Researcher: The target is an RHS repeat protein from Enterobacteriaceae.

Target sequence: DLTGKLTQSEDEGLITLWHYDASDRITHRTVNGDPAEQWQYDEHGWLTTLSHTSEGHRVSVHYGYDDKGRLTGERQTVENPETGNCCG

Starting minibinder: NISLREASRMVAQMMSISSLEDYEREFNEAMRLIRDFKRRMKREGDRENAALAQTFMMMLRLKRKRLENQ

Predicted starting complex, target first:
Amino acid sequence: DLTGKLTQSEDEGLITLWHYDASDRITHRTVNGDPAEQWQYDEHGWLTTLSHTSEGHRVSVHYGYDDKGRLTGERQTVENPETGNCCG
Amino acid sequence: NISLREASRMVAQMMSISSLEDYEREFNEAMRLIRDFKRRMKREGDRENAALAQTFMMMLRLKRKRLENQ
């Protein structure tokens, strides 16, 4: 709070908590104790993965970088416990 | 008018900037775009994406602070 680093908020009865690593980078957010998002970083401190839940499915976005730290691509993966239902 | 995927990509690009000068040049526009996305999500009743947008804005401010302290 006084450090300028938000750790908690309340919105319509839901309590959000932000969690940080030793380098003050956010690592995950929870809502009433349930996982909402997770962030992963590489040794440079560059964001490599953002994971969140969408419509009951865990979705992860993966980021790639060149040697200079320029974003070269992104890839989304979805954890789906159901078999491959036809999407058409 | 940006999507969630575009917002998250922009945040990822900002996280890899190593110069405060370069970061500050991009900071205001990035904040504006994410704030507009947050407002749209709130208007549409999408609480999860509004909260995620708020988290993105906080990440940008914390990164700025880290660059200021290097």
């Amino acid at each position: 709070d006084l450090t300028g680093k938000l750790t908690q908020s309340e919105d319509e009865g839901l309590i959000t908590l932000w969690h940080y690593d030793a380098s003050d980078r956010i690592t995950h957010r929870t809502v009433n104790g349930d996982p909402a998002e997770q962030w992963q970083y590489d040794e440079h401190g560059w964001l490599t993965t953002l994971s969140h839940t969408s419509e009951g499915h865990r979705v992860s976005v993966h980021y790639g970088y060149d040697d200079k730290g320029r974003l070269t691509g992104e890839r989304q993966t979805v954890e789906n416990p159901e078999t491959g239902n036809c999407c058409g | 008018n940006i999507s969630l995927r575009e917002a998250s990509r922009m945040v990822a690009q900002m996280m890899s900037i190593s110069s405060l000068e370069d970061y500050e040049r991009e900071f205001n526009e990035a904040m504006r775009l994410i704030r507009d996305f947050k407002r749209r999500m709130k208007r549409e009743g999408d609480r999860e994406n509004a909260a995620l947008a708020q988290t993105f804005m906080m990440m940008l401010r914390l990164k700025r602070k880290r660059l200021e302290n290097q």

Modeller: All structures and outcomes here come from computation, not from measurement.

Researcher: What does D36E do to the binder?

Modeller: Predicted binding is unchanged. Position 36 is on helix 2, and neither acid keeps up any contact with the target. The starting design remains the current lead.

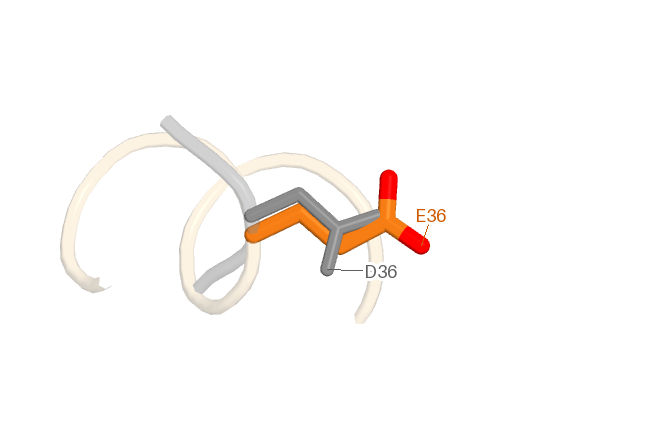
D36E, with the old side chain gray and the new one orange; target residues, blue in these close-ups, are too distant to appear here. Only one of the repeated predictions is pictured each time, with dashes for its possible hydrogen bonds; the text goes by what most predictions agree on, which may be fewer bonds.

Researcher: And R47K, on helix 3?

Modeller: The mutant is about as likely to bind, by the model. Lysine keeps arginine's salt bridge to the target's E12, so either positive side chain seems to serve. R47 stays.

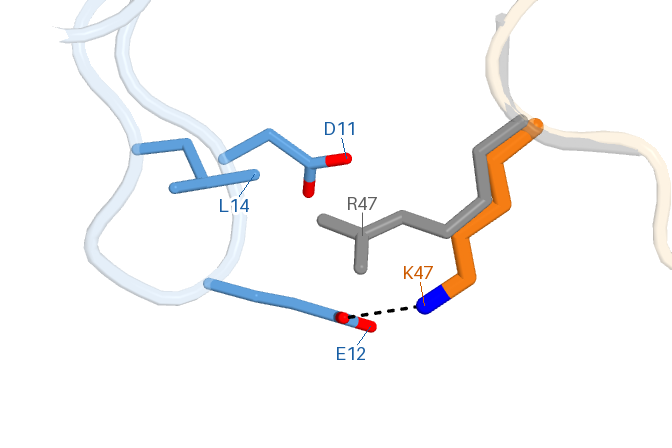
R47K beside target residues D11, E12 and L14.

Researcher: What about R9A, on helix 1?

Modeller: There is no real predicted change. Arginine lies against the target's L71 and E74 and pairs with the E74 charge, while alanine hardly reaches them. The binder's Q13 gains hydrogen bonds to the target backbone at G69 and L71, which may compensate. The swap is not kept.

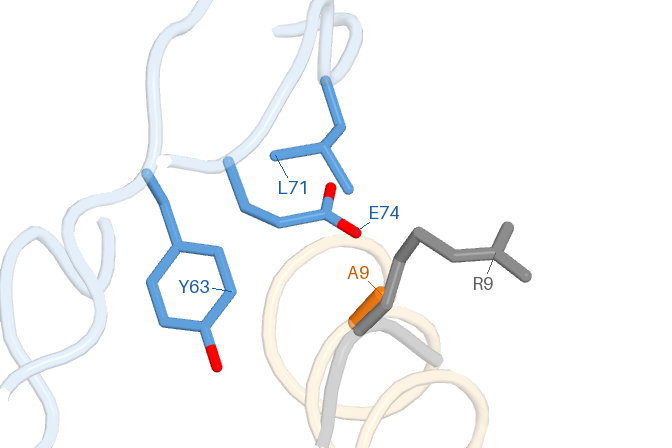
R9A with target residues Y63, L71 and E74.

Researcher: How does S16Y fare?

Modeller: It brings a large predicted loss and is dropped. Serine, on helix 1, nestles against the target's W46, Y65 and G69 and hydrogen-bonds to the G69 backbone. Tyrosine gives up that bond and trades Y65 for K68, while the binder's S8 loses its backbone bond to the target's Y63. I infer that the ring fits poorly and shifts the helix.

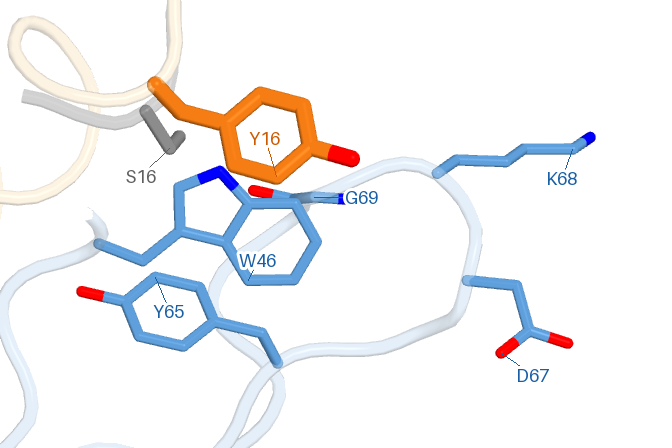
S16Y among target residues W46, Y65, K68 and G69.

Researcher: Does R5Q make a difference?

Modeller: Hardly any, by the model, so R5 stays. Glutamine gives up the salt bridge from helix 1 to the target's E74 and only grazes E74 and Q76. The binder's R9 also pairs with E74, which may make either arginine dispensable on its own.

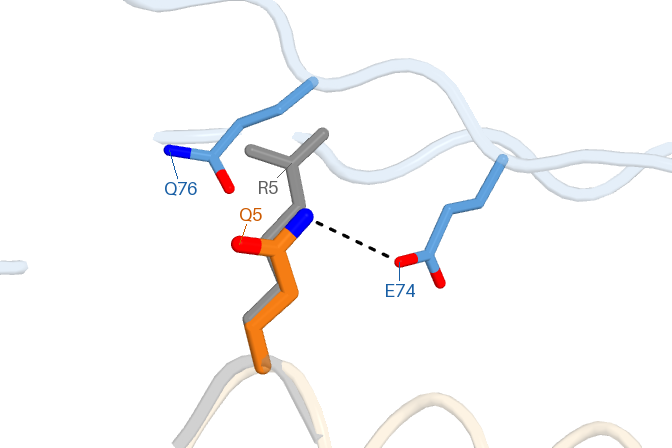
R5Q near target residues E74 and Q76.

Researcher: What happens with A12P?

Modeller: The model makes this mutant far less likely to bind, and it is set aside. Proline still touches the target's Y63 and adds L47, but alanine's backbone hydrogen bond to Y65 goes, as does a bond from the binder's S8 to Y63. Proline lacks an amide hydrogen and probably distorts helix 1 where it meets the target.

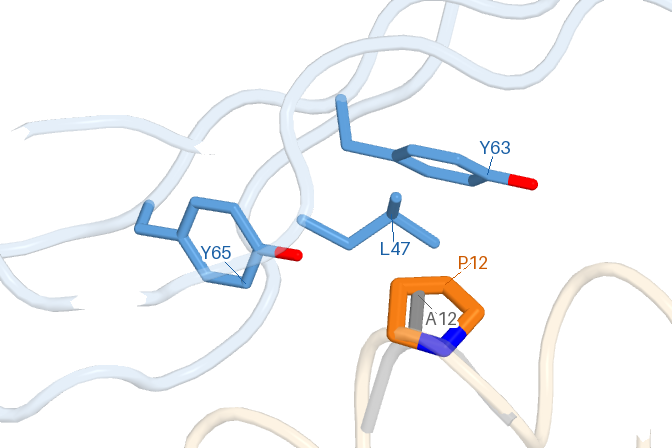
A12P with target residues L47, Y63 and Y65.

Researcher: And M59L, on helix 3?

Modeller: Predicted binding holds level. Leucine covers the target's I26 and W39 as methionine does, so this nonpolar patch appears to accept either. Nearby binder residues gain some contacts and lose others, and M59 is retained.

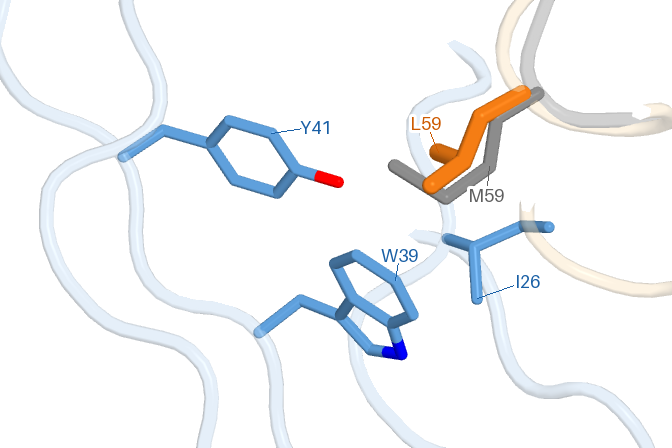
M59L against target residues I26, W39 and Y41.

Researcher: What comes of S8V+T55E?

Modeller: A large predicted loss, so neither is kept. The binder's S8 hydrogen-bonds to the target's Y63, and T55 bonds to W18 while resting on W39. The mutant has no reliable modelled placement, so its contacts are unknown. Removing a hydroxyl from each binding helix could be costly, as could a charge among aromatic rings, but I cannot separate the swaps.

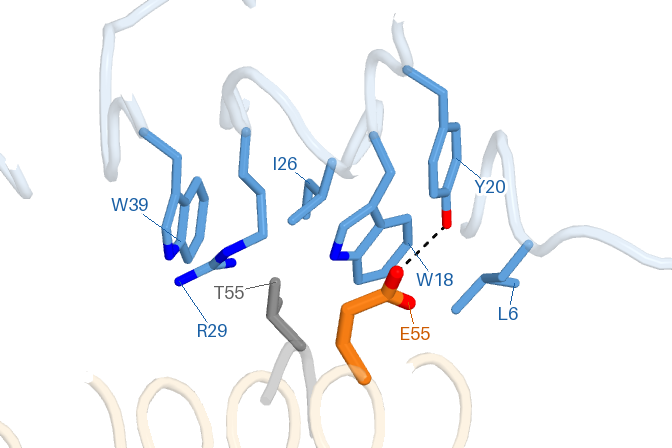
The T55E swap, with target residues including W18, I26 and W39.

Researcher: How about S16W+E48S?

Modeller: This pair is much less likely to bind, by the model, and is discarded. It replaces the serine beside the target's W46, Y65 and G69, and removes helix 3's salt bridge to R29, along with a close approach to the like-charged E37. No trustworthy arrangement emerges. Trouble with tryptophan would echo S16Y, though E48S may contribute.

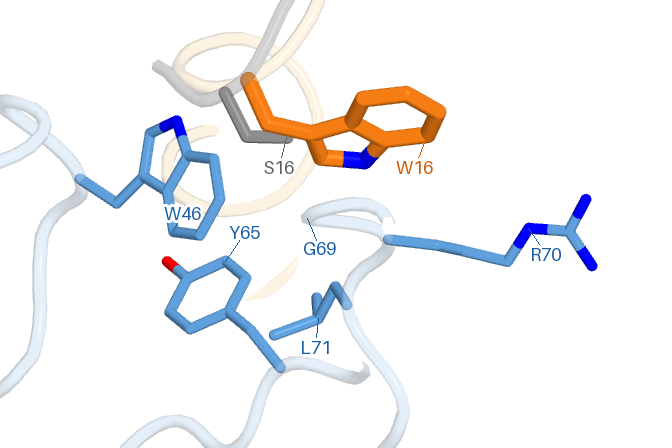
The S16W swap, with target residues including W46, Y65 and G69.

Researcher: What does A51L+L52M give, on helix 3?

Modeller: Neither a predicted gain nor a loss. Leucine at 51 leans on the target's R29, which alanine only brushes. Methionine at 52 keeps E37 but exchanges W39 for H52, and the binder's K65 loses a hydrogen bond to the target's T3 backbone. These changes may cancel, and the starting design is still the current lead.

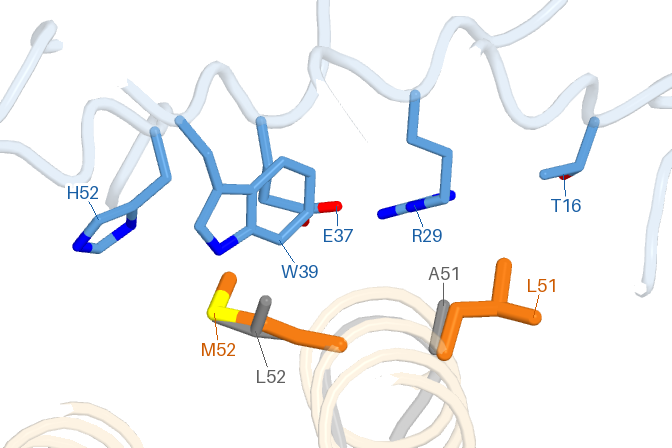
A51L+L52M with target residues R29, E37, W39 and H52.

Researcher: And A51G?

Modeller: That is a predicted gain, and the mutant becomes the current lead. Glycine, like alanine, scarcely meets the target's R29, so local contacts don't explain it. Elsewhere, the binder's R47 picks up the target's L14, and M58 and L62 settle onto I26, while M59 leaves I26 and other contacts lapse. Perhaps helix 3 seats itself differently.

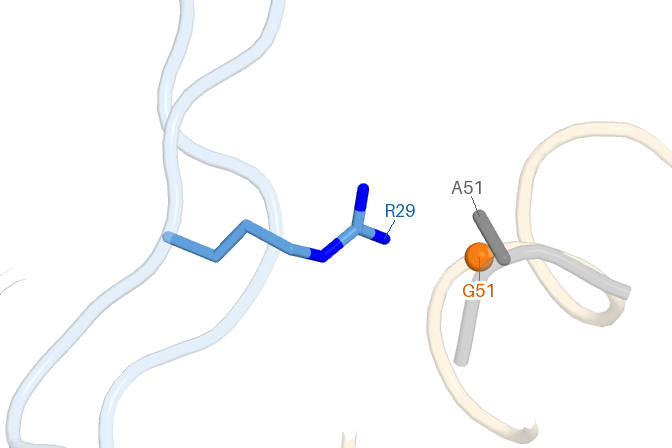
A51G next to target residue R29.

Researcher: What does S16A+F56M do on that background?

Modeller: The model rates it more likely to bind, so both swaps join A51G in the current lead. Alanine stays against the target's W46, Y65 and G69 without serine's hydrogen bond, suggesting that fit matters more than polarity there. Methionine at 56, on helix 3, keeps W39 and releases L50. The binder's T55 gains a hydrogen bond to the target's E37, and M59 reaches I26 and Y41. Neither swap can be credited alone.

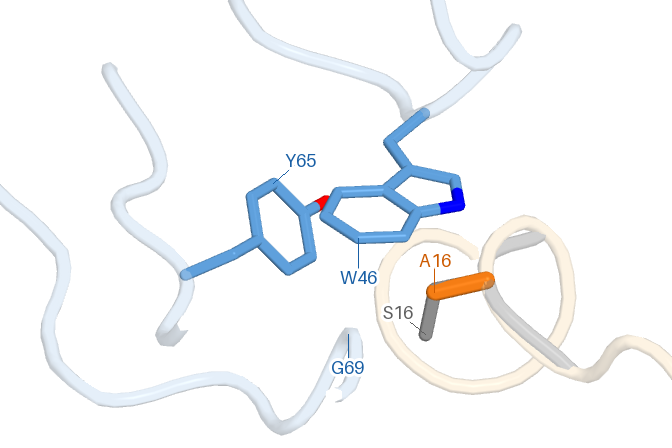
The S16A swap beside target residues W46, Y65 and G69.

Researcher: What about R66K, near the end of helix 3?

Modeller: The prediction barely moves, and R66 stays. Arginine hydrogen-bonds to the backbone of the target's D24 but sits near the positive R25. Lysine bonds to the S23 backbone instead and rests against D24, apparently an even exchange on this loop.

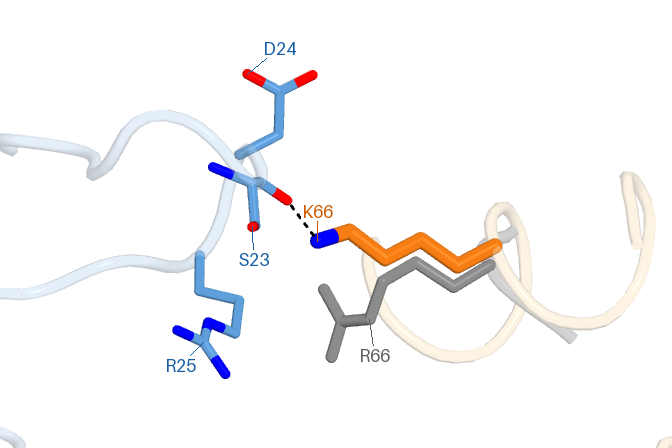
R66K with target residues S23, D24 and R25.

Researcher: How does A12S+L62M compare?

Modeller: It shows a predicted loss and is not adopted. Serine keeps alanine's contacts with the target's L47 and Y63 and forms a backbone bond to Y65. Methionine, on helix 3, keeps I26 and adds Y20. These contacts don't account for the loss. A hydroxyl in nonpolar surroundings might cost something, but either swap could be responsible.

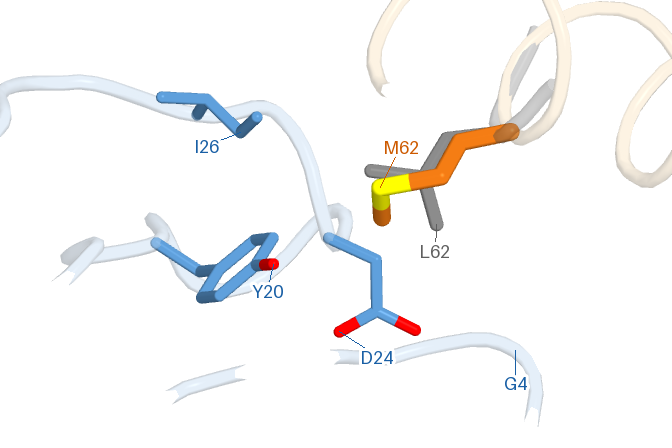
The L62M swap, with target residues including Y20 and I26.

Researcher: And L52I?

Modeller: The mutant is more likely to bind, by the model, and takes over as the current lead. Isoleucine keeps the target's E37, W39 and H52 but leaves L50. The binder's E48 gains a backbone hydrogen bond to the target's R29 as T55 loses its bond there, and Q54 comes to rest on W18. Branching nearer the backbone may seat helix 3 better on these strands.

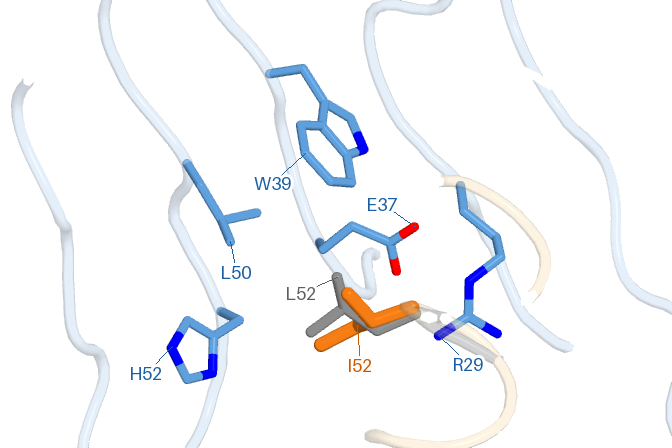
L52I among target residues R29, E37, W39, L50 and H52.

Researcher: What is the result for S8V+A12F?

Modeller: A predicted loss, which leaves the current lead in place. Valine touches the target's L50 but cannot make serine's hydrogen bond to Y63. Phenylalanine spreads beyond L47 and Y63 to W39, T48, T49, L50 and L71, while the binder's E48 loses its bond to R29. More contact need not mean a better fit: the ring may crowd the interface, or the missing hydroxyl may be the cost.

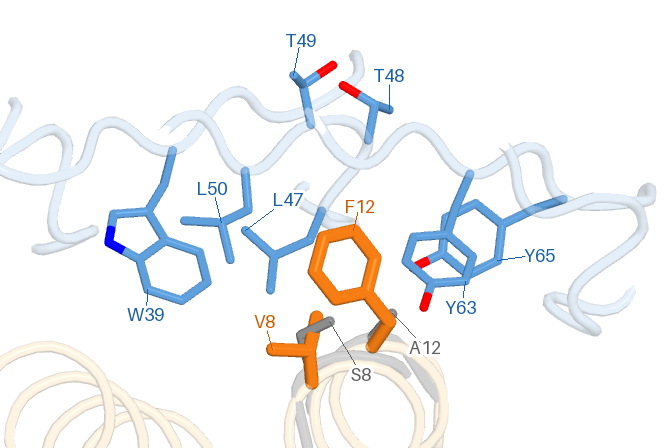
S8V+A12F with target residues including W39, L47, L50 and Y63.

Researcher: What does A16L change?

Modeller: By the model, binding is about as likely as before, so A16 stays. Leucine keeps the target's W46, Y65 and G69 and extends to R70. The site therefore seems to have room for more than a small residue, and the trouble with tyrosine may lie in its long, rigid ring.

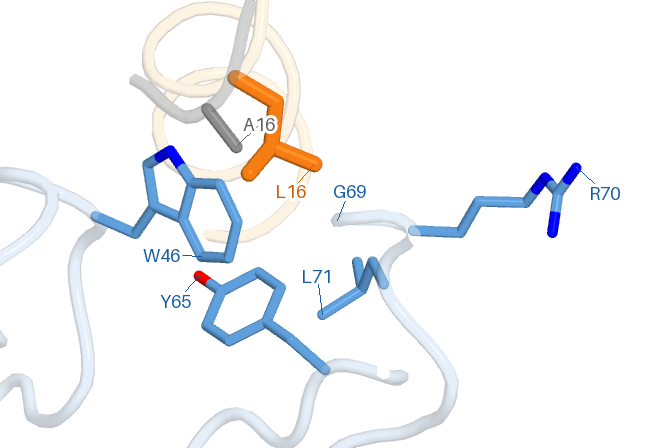
A16L with target residues W46, Y65, G69 and R70.

Researcher: And R9Y+T55M?

Modeller: The predicted loss is large, and both swaps are dropped. In the current lead, R9 contacts the target's Y63 and L71 and pairs with E74. T55 hydrogen-bonds to W18 and E37 while fitting against W18, I26 and W39. The model cannot place the mutant with confidence. Since R9A was tolerated earlier, I suspect the loss of threonine, though tyrosine's bulk could also matter.

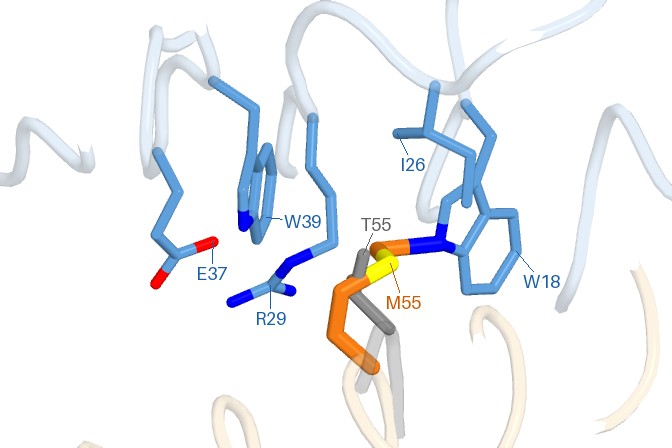
The T55M swap, with target residues including W18, I26, E37 and W39.

Researcher: Which design is best overall?

Modeller: The one carrying S16A+A51G+L52I+F56M. Its modelled interface is confident, and it is predicted to be far more likely to bind than the starting design.

Final sequence: NISLREASRMVAQMMAISSLEDYEREFNEAMRLIRDFKRRMKREGDRENAGIAQTMMMMLRLKRKRLENQ

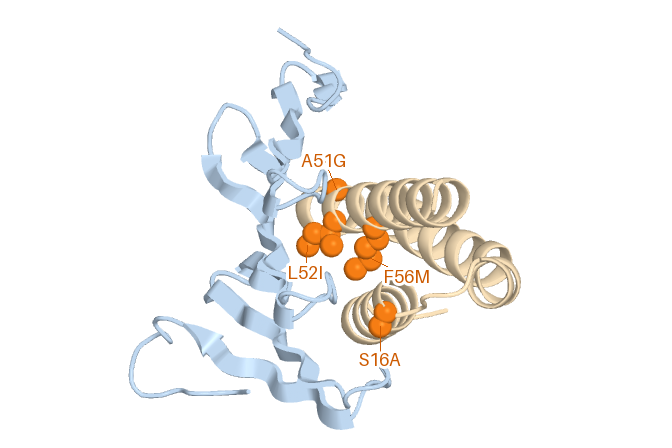
The final complex, with the target pale blue, the binder pale orange and the side chains that differ from the start as orange spheres.

Researcher: So what does this target want from a binder?

Modeller: The predictions favor two helices lying across its strands and adjoining loops. On helix 1, they favor S8 for hydrogen bonding to the target's Y63, alanine at 12 against L47 and Y63, and alanine or leucine at 16 against W46, Y65 and G69.

On helix 3, they favor glycine at 51, isoleucine at 52, and nonpolar side chains at 56, 58, 59 and 62 over the target's W18, I26, W39 and Y41. Among these sits T55, whose hydroxyl can bond to W18 and E37.

Positive residues at binder positions 5, 9 and 47 complement the target's E74 and E12, though either 5 or 9 can lose its charge alone at little predicted cost.

The predictions argue most clearly against proline at 12 and tyrosine at 16. They also discourage tryptophan at 16, serine or phenylalanine at 12, and replacing S8 or T55, but that evidence comes only from paired swaps.